Improving an antibody Fv against an Elusimicrobiota protein

The starting design is an antibody Fv directed at the S-adenosyl-L-methionine hydroxide adenosyltransferase C-terminal domain-containing protein from an Elusimicrobiota bacterium. All structures and binding effects described here are computed, not measured in a laboratory.

Target sequence: MTLQNFSYEIKKLGNKKIVVGKYLFSDSFGNIITSLPEEVLNKNKIERYYLTICYKNKPMFKAKIKKCYADVKEKEFLAYVNSIGYIEVAINKANAYEFLKNKIDLTSSEFWLVYE

Starting design: VH: DVQLQESGPSLVKPSQTLSLTCSVTGDSVSTGYWSWIRKFPGNRLEYMGYVRNERYIAYNPSLKSRISITRDTSKNQYYLDLNSVTTEDTATYYCANTRRSYWGQGTLVTVSA VL: DIVLTQSPATLSVTPGNSVSLSCRASQSIIFLVHWYQQKSHESPRLLIKAASTRMSGIPSRFSGSGSGTDFTLSINSVETEDFGMYFCQQVFKTPYTFGGGTKLEIK

Backbone model:
């Protein structure tokens, strides 16, 4: 019996490290819960990160990481640590799952956490 | 350190509204998720719901018609209102932070005629 | 709602011995289960998040394991301070339901 791996991995891109997470599930609001736990973030520099949603090795969408729920432009992606301690992706004033389900396959997508 | 403190009445009559306040120090209710949980006699815990902001609120469906969870960022407090209580709502009520790593001390609310 | 079934309801143990507490979910919750300890007259304390991640300040004798529907909290070499109630909670789907608890008591 093989347990399904819902963890994250660290990859090197040149001189930098990125943390690669996977799709876990969508909540009742259509927000996307990733496998990236808050422990991979530097707590003092959260807003220096961004998240890239990658599908078939192609960067498709980018979300800024927010420490607090500050306004972003309508229909813009944002990401933050959610109520269970994982990085969650939302679209301001829209449903992220509904937007994404017709554009990419979330179950085969990657979420790249990048430190600027 | 983060501290949470519940306050409100310890006795409520049936059909009234139970109103509780959670006062938070060491963290801001303007960020994160803020929960209410209750513990019934007999050691059963029930997750009641959370609030993050005006857009992101989740309630236990069993309470949906009766529950309201709100916040006041200027006072750094958040609130529970539970309408139309019955004796079945007698419980110890806890407030808890985003990841439930900090809990208030709990407050016993008895619903009795 | 997702039902969590904890067993046994009561577990009597002599300090120094090891125990395992079970939590079974009515459907897969991947690994999204938390474990809490609650001693008499205290609030619950989060021990383990996400099945296996021990919280800061929690002794290493506590560990969690499992995935899917079957989860275990293990206490290696129980100490007298460990007696009390233990609850699991699923954090996969609202409402974030709790198990019925296991009472750990001195034998």
């Amino acid at each position: 019996m093989t347990l399904q791996n819902f963890s994250y991995e660290i990859k090197k891109l040149g001189n930098k490290k990125i943390v690669v997470g996977k799709y876990l599930f969508s909540d009742s609001f259509g927000n996307i819960i990733t496998s990236l736990p808050e422990e991979v973030l530097n707590k003092n520099k959260i807003e220096r990160y961004y998240l890239t949603i990658c599908y078939k090795n192609k960067p498709m969408f980018k979300a800024k990481i927010k420490k607090c729920y500050a306004d972003v432009k309508e229909k813009e992606f944002l990401a933050y640590v959610n109520s269970i301690g994982y990085i969650e992706v939302a679209i301001n004033k829209a449903n992220a799952y509904e937007f994404l389900k017709n554009k990419i396959d979330l179950t085969s997508s990657e979420f790249w956490l990048v430190y600027e | 350190d983060v501290q949470l403190q519940e306050s409100g009445p310890s006795l409520v009559k049936p059909s009234q509204t139970l109103s509780l306040t959670c006062s938070v120090t060491g963290d801001s209710v303007s960020t994160g998720y803020w929960s209410w949980i209750r513990k019934f006699p007999g050691n059963r815990l029930e997750y009641m719901g959370y609030v993050r902001n005006e857009r992101y609120i989740a309630y236990n469906p069993s309470l949906k018609s009766r529950i309201s969870i709100t916040r006041d960022t200027s006072k750094n407090q958040y609130y529970l209102d539970l309408n139309s209580v019955t004796t079945e709502d007698t419980a110890t009520y806890y407030c808890a932070n985003t990841r439930r790593s900090y809990w208030g001390q709990g407050t016993l609310v008895t619903v009795s005629a | 709602d997702i039902v969590l079934t904890q067993s046994p309801a009561t577990l009597s143990v002599t300090p120094g011995n090891s125990v395992s507490l079970s939590c079974r979910a009515s459907q897969s919750i991947i690994f999204l289960v938390h474990w809490y300890q609650q001693k008499s007259h205290e609030s619950p304390r989060l021990l383990i998040k996400a099945a296996s991640t021990r919280m800061s300040g929690i002794p290493s004798r506590f560990s969690g394991s499992g995935s899917g529907t079957d989860f275990t909290l293990s206490i290696n070499s129980v100490e007298t301070e460990d007696f009390g109630m233990y609850f699991c909670q699923q954090v996969f789907k609202t409402p974030y339901t709790f198990g019925g608890g296991t009472k750990l008591e001195i034998k």

Numbering runs sequentially along each chain, without an antibody scheme. Heavy-chain Thr31 rests on target Cys68, heavy-chain Tyr33 on target Asn82 and Ser83, and heavy-chain Arg52 on target Tyr69 and Tyr80. Light-chain Ile30, Phe31, Leu32, Val91 and Phe92 cover a hydrophobic patch formed by target Phe6, Leu24, Phe25 and Ile84. Heavy-chain Arg99 forms a salt bridge with target Glu38, and light-chain Lys49 with target Glu38 and Glu39. Each trial modifies the parent sequence, meaning the best design so far.

1. Light-chain Tyr96 to Arg is predicted to be advantageous and enters the parent sequence. This CDR-L3 tyrosine only grazes target Ser83, whereas arginine hydrogen-bonds to it. A long, flexible donor probably reaches the serine more easily than a rigid ring does.

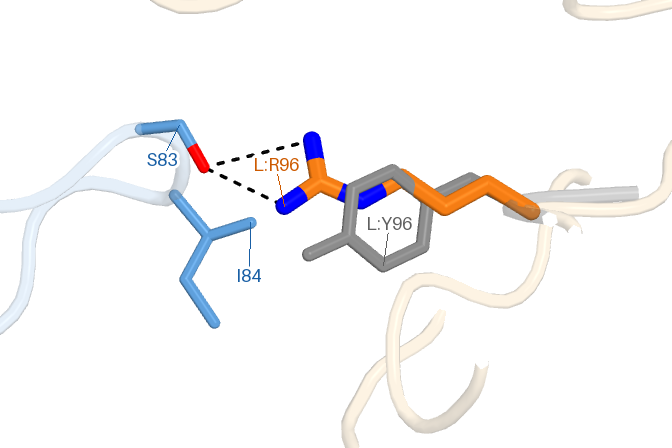
Light-chain Tyr96 to Arg beside target Ser83 and Ile84, with the old side chain gray, the new one orange and the target blue. Throughout, dashed lines are the polar contacts of just the one model drawn; the text goes by what most predictions agree on, which may be fewer bonds.

2. Heavy-chain Tyr56 to Arg, with light-chain Ile30 to Lys and Arg96 to Phe, comes out far behind in the prediction. Heavy-chain Arg56 trades packing on target Phe29 and Tyr69 for hydrogen bonds to target Tyr69 and Tyr80 and a salt bridge with Glu88. Light-chain Lys30 leaves target Phe6 to bond with the backbone of target Leu24, and light-chain Phe96 cannot keep the bond to target Ser83. The losses apparently outweigh the new polar contacts.

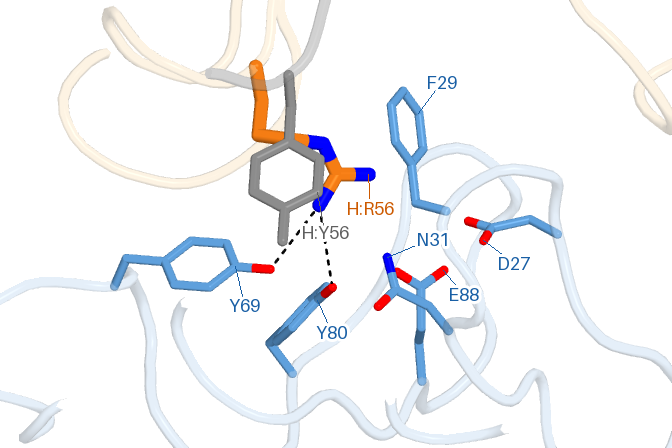
Heavy-chain Tyr56 to Arg among target Phe29, Tyr69, Tyr80 and Glu88.

3. With heavy-chain Thr31 to Leu and Tyr56 to Val, plus light-chain Ile30 to Phe, the Fv is predicted to bind more weakly. The leucine and valine only skim target Cys68 and Tyr69, where their predecessors pack, while the phenylalanine stays on target Phe6. Looser heavy-chain packing may be the cost, despite gains that include a salt bridge from heavy-chain Arg100 to target Glu38.

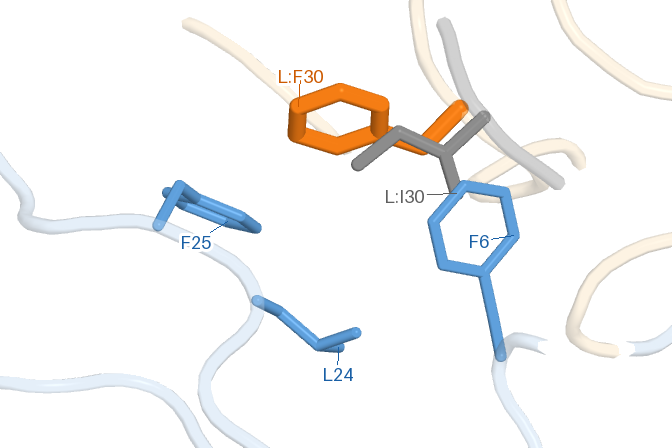
Light-chain Ile30 to Phe near target Phe6, Leu24 and Phe25.

4. Heavy-chain Tyr56 to Ser and Ile57 to Val, with light-chain Leu32 to Lys, are predicted to be severely damaging. No reliable binding arrangement emerges, so the new contacts are unknown. Plausible liabilities are removing a ring from target Phe29 and Tyr69 and placing a charge against target Phe25.

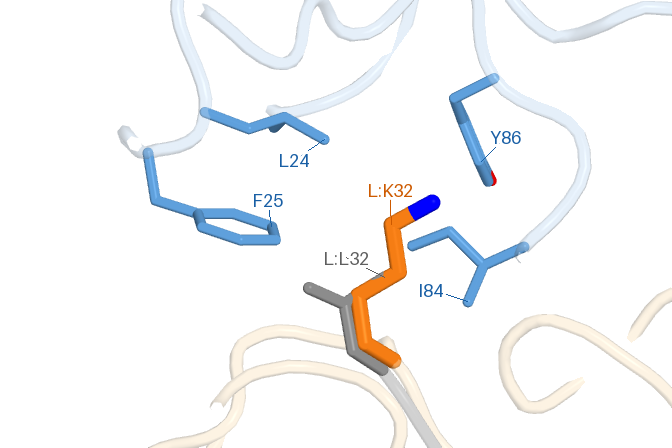
Light-chain Leu32 to Lys, overlaid on the parent's pose, near target Leu24, Phe25, Ile84 and Tyr86.

5. Heavy-chain Arg52 to Ser, with light-chain Phe31 to Leu and Arg96 to Phe, is far inferior by the score. Again the Fv cannot be placed with confidence. In the parent, these residues respectively lie on target Tyr69 and Tyr80, cover target Phe6, Leu24 and Tyr86, and bond to target Ser83, so several anchors may weaken at once.

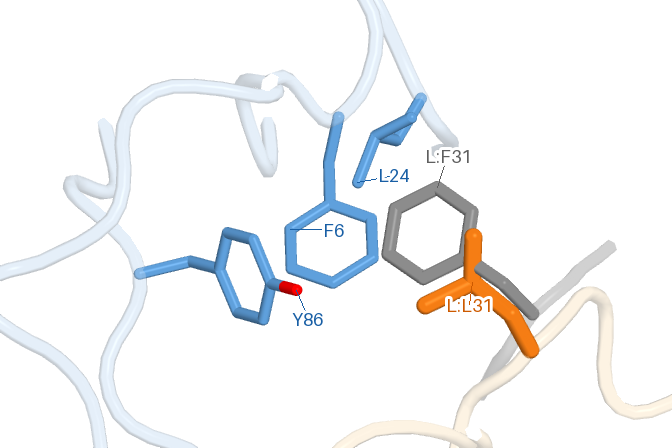
Light-chain Phe31 to Leu with target Phe6, Leu24 and Tyr86.

6. Heavy-chain Tyr33 to Phe, Arg52 to Phe and Tyr56 to Lys come out ahead in the prediction, and all are carried forward. Heavy-chain Phe33 adds target Tyr80 to its packing, while heavy-chain Phe52 keeps contact with target Tyr69 and Tyr80. The lysine retains target Phe29, hydrogen-bonds to target Tyr80 and forms salt bridges with target Asp27 and Glu88. Rings against the tyrosines and an amine beside the acids look complementary, though no substitution can be credited alone.

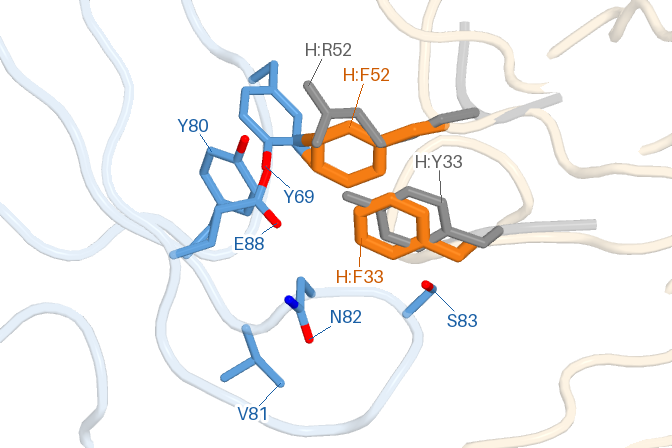
Heavy-chain Tyr33 to Phe and Arg52 to Phe beside target Tyr69, Tyr80, Asn82 and Ser83.

7. Heavy-chain Phe52 to Tyr is predicted to be damaging. The CDR-H2 ring still meets target Tyr69 but loses target Tyr80, and heavy-chain Arg55 parts from target Lys93. Since only a hydroxyl is added, its bulk or need for solvation probably unseats the ring.

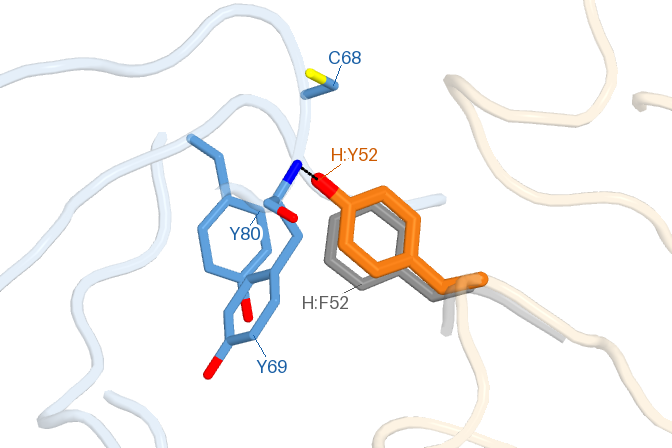
Heavy-chain Phe52 to Tyr near target Cys68, Tyr69 and Tyr80.

8. Light-chain Val91 to Ile is inferior by the score. Both side chains sit against target Ile84, so the contacts do not explain the difference.

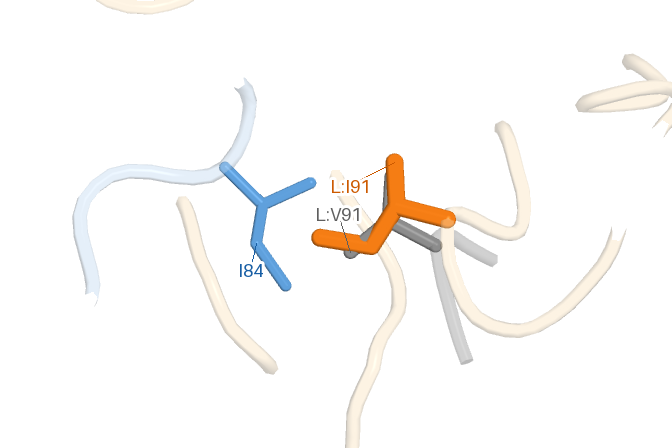
Light-chain Val91 to Ile beside target Ile84.

9. Light-chain Leu32 to Phe and Lys49 to Asn give a variant predicted to bind much more weakly. The phenylalanine spreads from target Phe25 onto Leu24, Ile84 and Tyr86. However, the short, neutral asparagine forfeits this framework position's salt bridges to target Glu38 and Glu39, and heavy-chain Arg99 loses packing against target Glu38 and Val81. Extra hydrophobic coverage seems a poor exchange for charge pairing here.

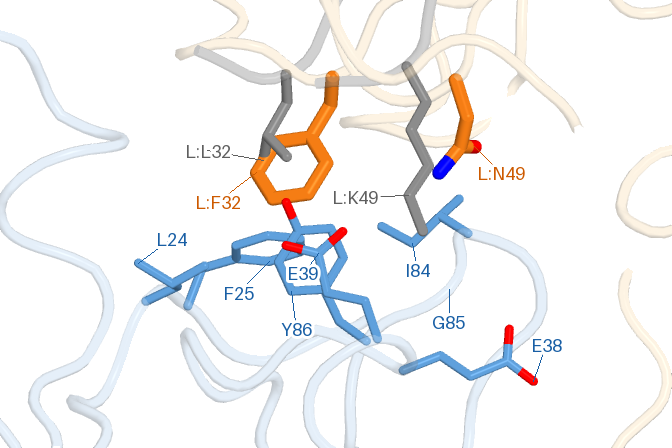
Light-chain Leu32 to Phe and Lys49 to Asn with target Phe25, Glu38, Glu39 and Ile84.

10. Heavy-chain Phe52 to Arg and Asn53 to Arg, with light-chain Ala50 to Leu, fall far behind in the prediction. Heavy-chain Arg52 takes over the salt bridges to target Asp27 and Glu88 from heavy-chain Lys56, so ring packing is given up for pairings the parent already has. Heavy-chain Arg53 only brushes target Tyr69, where asparagine packs, and the leucine stays on target Tyr86. The crowded positive charges may be competing for partners.

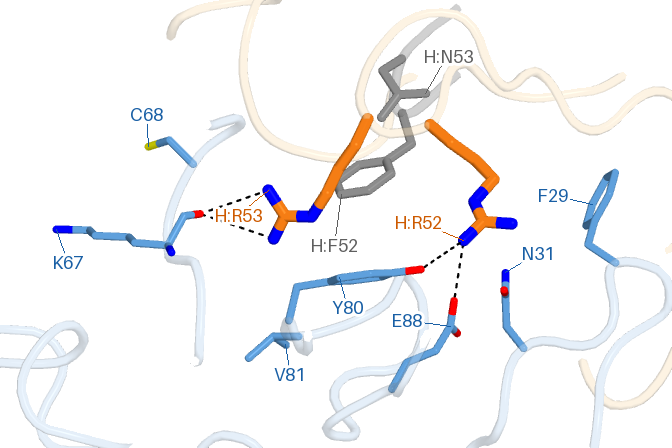
Heavy-chain Phe52 to Arg and Asn53 to Arg near target Cys68, Tyr80 and Glu88.

11. Heavy-chain Thr31 to Asn, Phe33 to Leu and Phe52 to Asn are predicted to be highly damaging. The first loosens contact with target Cys68, the second keeps target Ser83 but loses Tyr80 and Asn82, and the third finds no lasting partner. This surface appears to need broad aromatic side chains.

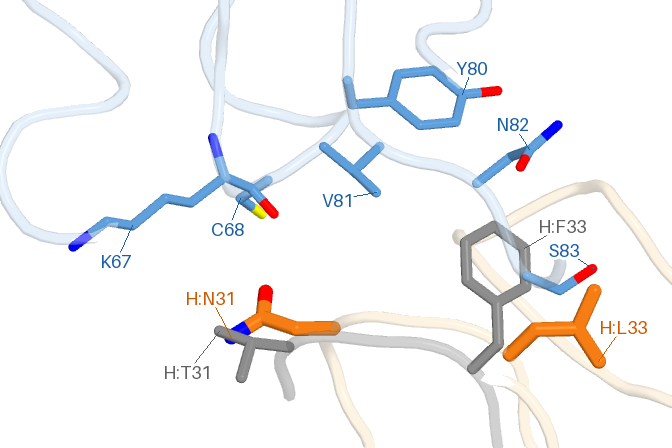
Heavy-chain Phe33 to Leu and Thr31 to Asn with target Cys68, Tyr80, Asn82 and Ser83.

12. Heavy-chain Thr31 to Val and Ser101 to Asn are together superior by the score and join the parent sequence. The CDR-H1 valine exchanges packing on target Cys68 for a glancing contact with target Lys67, while neither serine nor asparagine in CDR-H3 engages the target consistently. The contacts offer no clear reason for the gain.

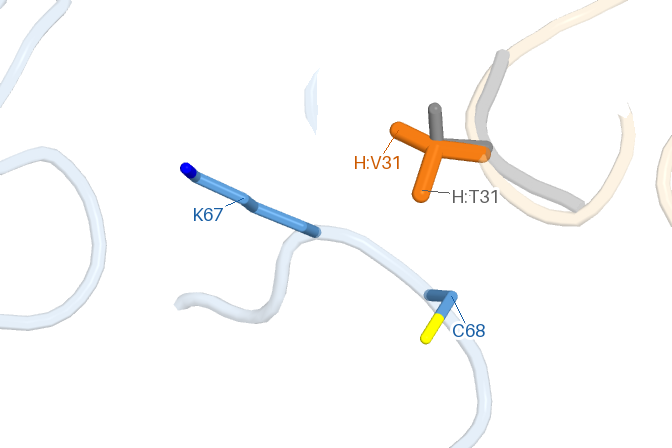
Heavy-chain Thr31 to Val beside target Lys67 and Cys68.

13. With heavy-chain Lys56 to Gln and Ala58 to Leu, plus light-chain His34 to Ser, the Fv is predicted to bind more tightly and becomes the parent sequence. Glutamine gives up the salt bridges but hydrogen-bonds to target Asn31, Tyr80 and Glu88, perhaps because an amide can both donate and accept. Leucine offers target Phe29 a larger surface than alanine. Serine drops a faint contact with target Ile84, and heavy-chain Tyr50 settles onto target Ser83. The individual contributions cannot be separated.

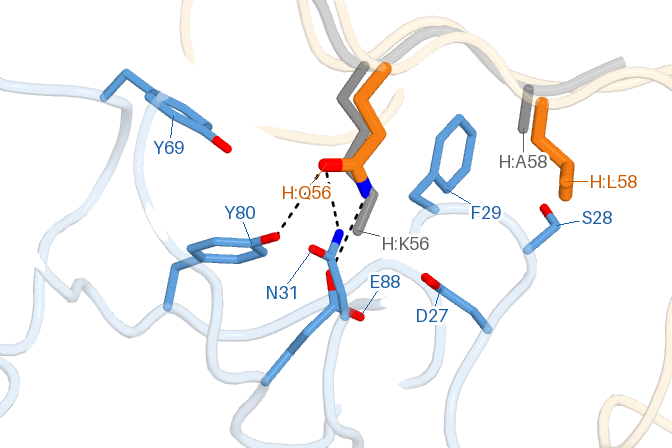
Heavy-chain Lys56 to Gln and Ala58 to Leu among target Phe29, Asn31, Tyr80 and Glu88.

14. Heavy-chain Ser30 to Ile is predicted to be tolerated, ranking about level, and is not kept. Isoleucine turns a marginal contact with target Cys68 into proper packing, which suggests that covering this cysteine adds little.

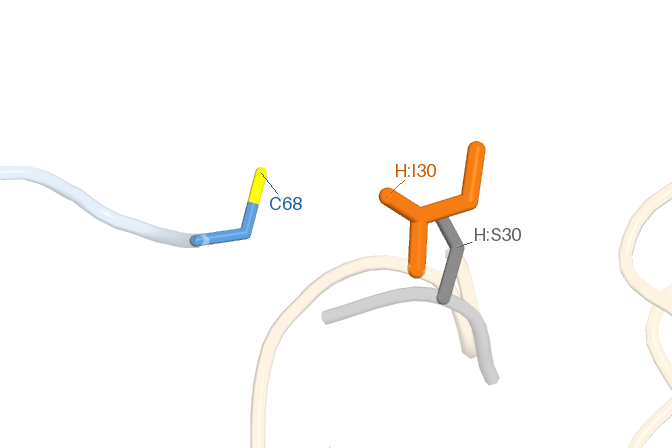
Heavy-chain Ser30 to Ile beside target Cys68.

15. Heavy-chain Gly32 to Trp, Phe33 to Ser and Arg99 to His come out far behind in the prediction. Tryptophan reaches target Val81, but serine abandons target Tyr80 and Asn82. Histidine bonds to the backbone of target Ser83 and loses the salt bridge to target Glu38, which heavy-chain Arg100 picks up. Heavy-chain Gln56 and Leu58 also lose contacts, suggesting that the disturbance spreads into CDR-H2.

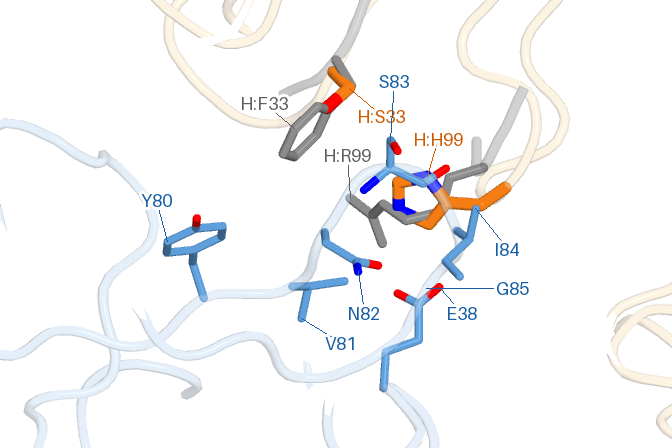
Heavy-chain Arg99 to His and Phe33 to Ser with target Glu38, Tyr80, Asn82 and Ser83.

16. Heavy-chain Val31 to Arg and Phe52 to Arg, with light-chain Lys49 to Arg, are greatly inferior by the score. Heavy-chain Arg31 shifts from target Lys67 to Cys68. Heavy-chain Arg52 keeps the tyrosine packing and bonds to target Tyr80, but may displace its neighbours: heavy-chain Phe33 loses target Tyr80, and heavy-chain Gln56 loses target Phe29 and Asn31. Light-chain Arg49 retains target Glu39 and bonds to the backbone of target Ile84, but no longer pairs with Glu38.

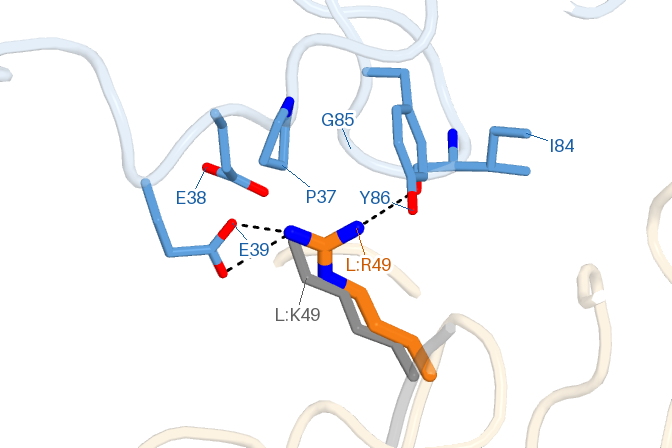
Light-chain Lys49 to Arg near target Glu38, Glu39, Ile84 and Gly85.

The best design comes from trial 13 and is far ahead of the start in the prediction, with a confidently modelled interface. It carries heavy-chain Val31, Phe33, Phe52, Gln56, Leu58 and Asn101, and light-chain Ser34 and Arg96.

Final design: VH: DVQLQESGPSLVKPSQTLSLTCSVTGDSVSVGFWSWIRKFPGNRLEYMGYVFNERQILYNPSLKSRISITRDTSKNQYYLDLNSVTTEDTATYYCANTRRNYWGQGTLVTVSA VL: DIVLTQSPATLSVTPGNSVSLSCRASQSIIFLVSWYQQKSHESPRLLIKAASTRMSGIPSRFSGSGSGTDFTLSINSVETEDFGMYFCQQVFKTPRTFGGGTKLEIK

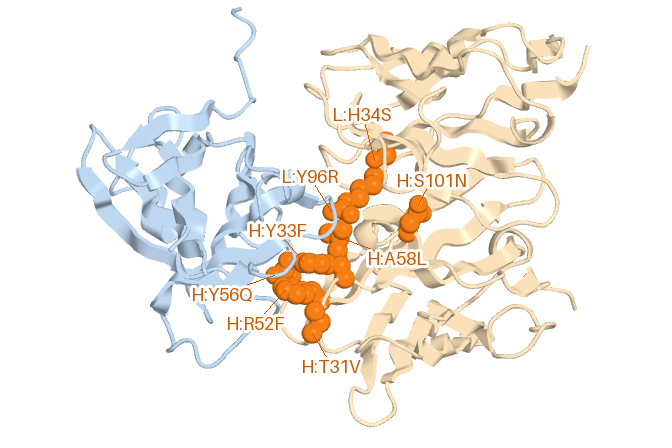
The final complex, with the target pale blue, the binder pale orange and side chains that differ from the start as orange spheres.

The predictions favor phenylalanines at heavy-chain 33 and 52 around target Tyr80, a hydrogen-bonding side chain at heavy-chain 56 facing target Asn31 and Glu88, and nonpolar contact from heavy-chain 58 to target Phe29. They also favor keeping light-chain 30, 31, 32, 91 and 92 hydrophobic, and retaining light-chain Lys49 and heavy-chain Arg99 at the target's Glu38 and Glu39 patch. Light-chain Arg96, bonding to target Ser83, is the only gain shown in isolation.

Tyrosine at heavy-chain 52 and isoleucine at light-chain 91 are each disfavored on their own. Less certainly, since the evidence comes from combined substitutions, the predictions argue against shrinking the heavy-chain rings at 33 and 52, crowding CDR-H2 with arginines, putting lysine on the hydrophobic patch or neutralizing light-chain 49.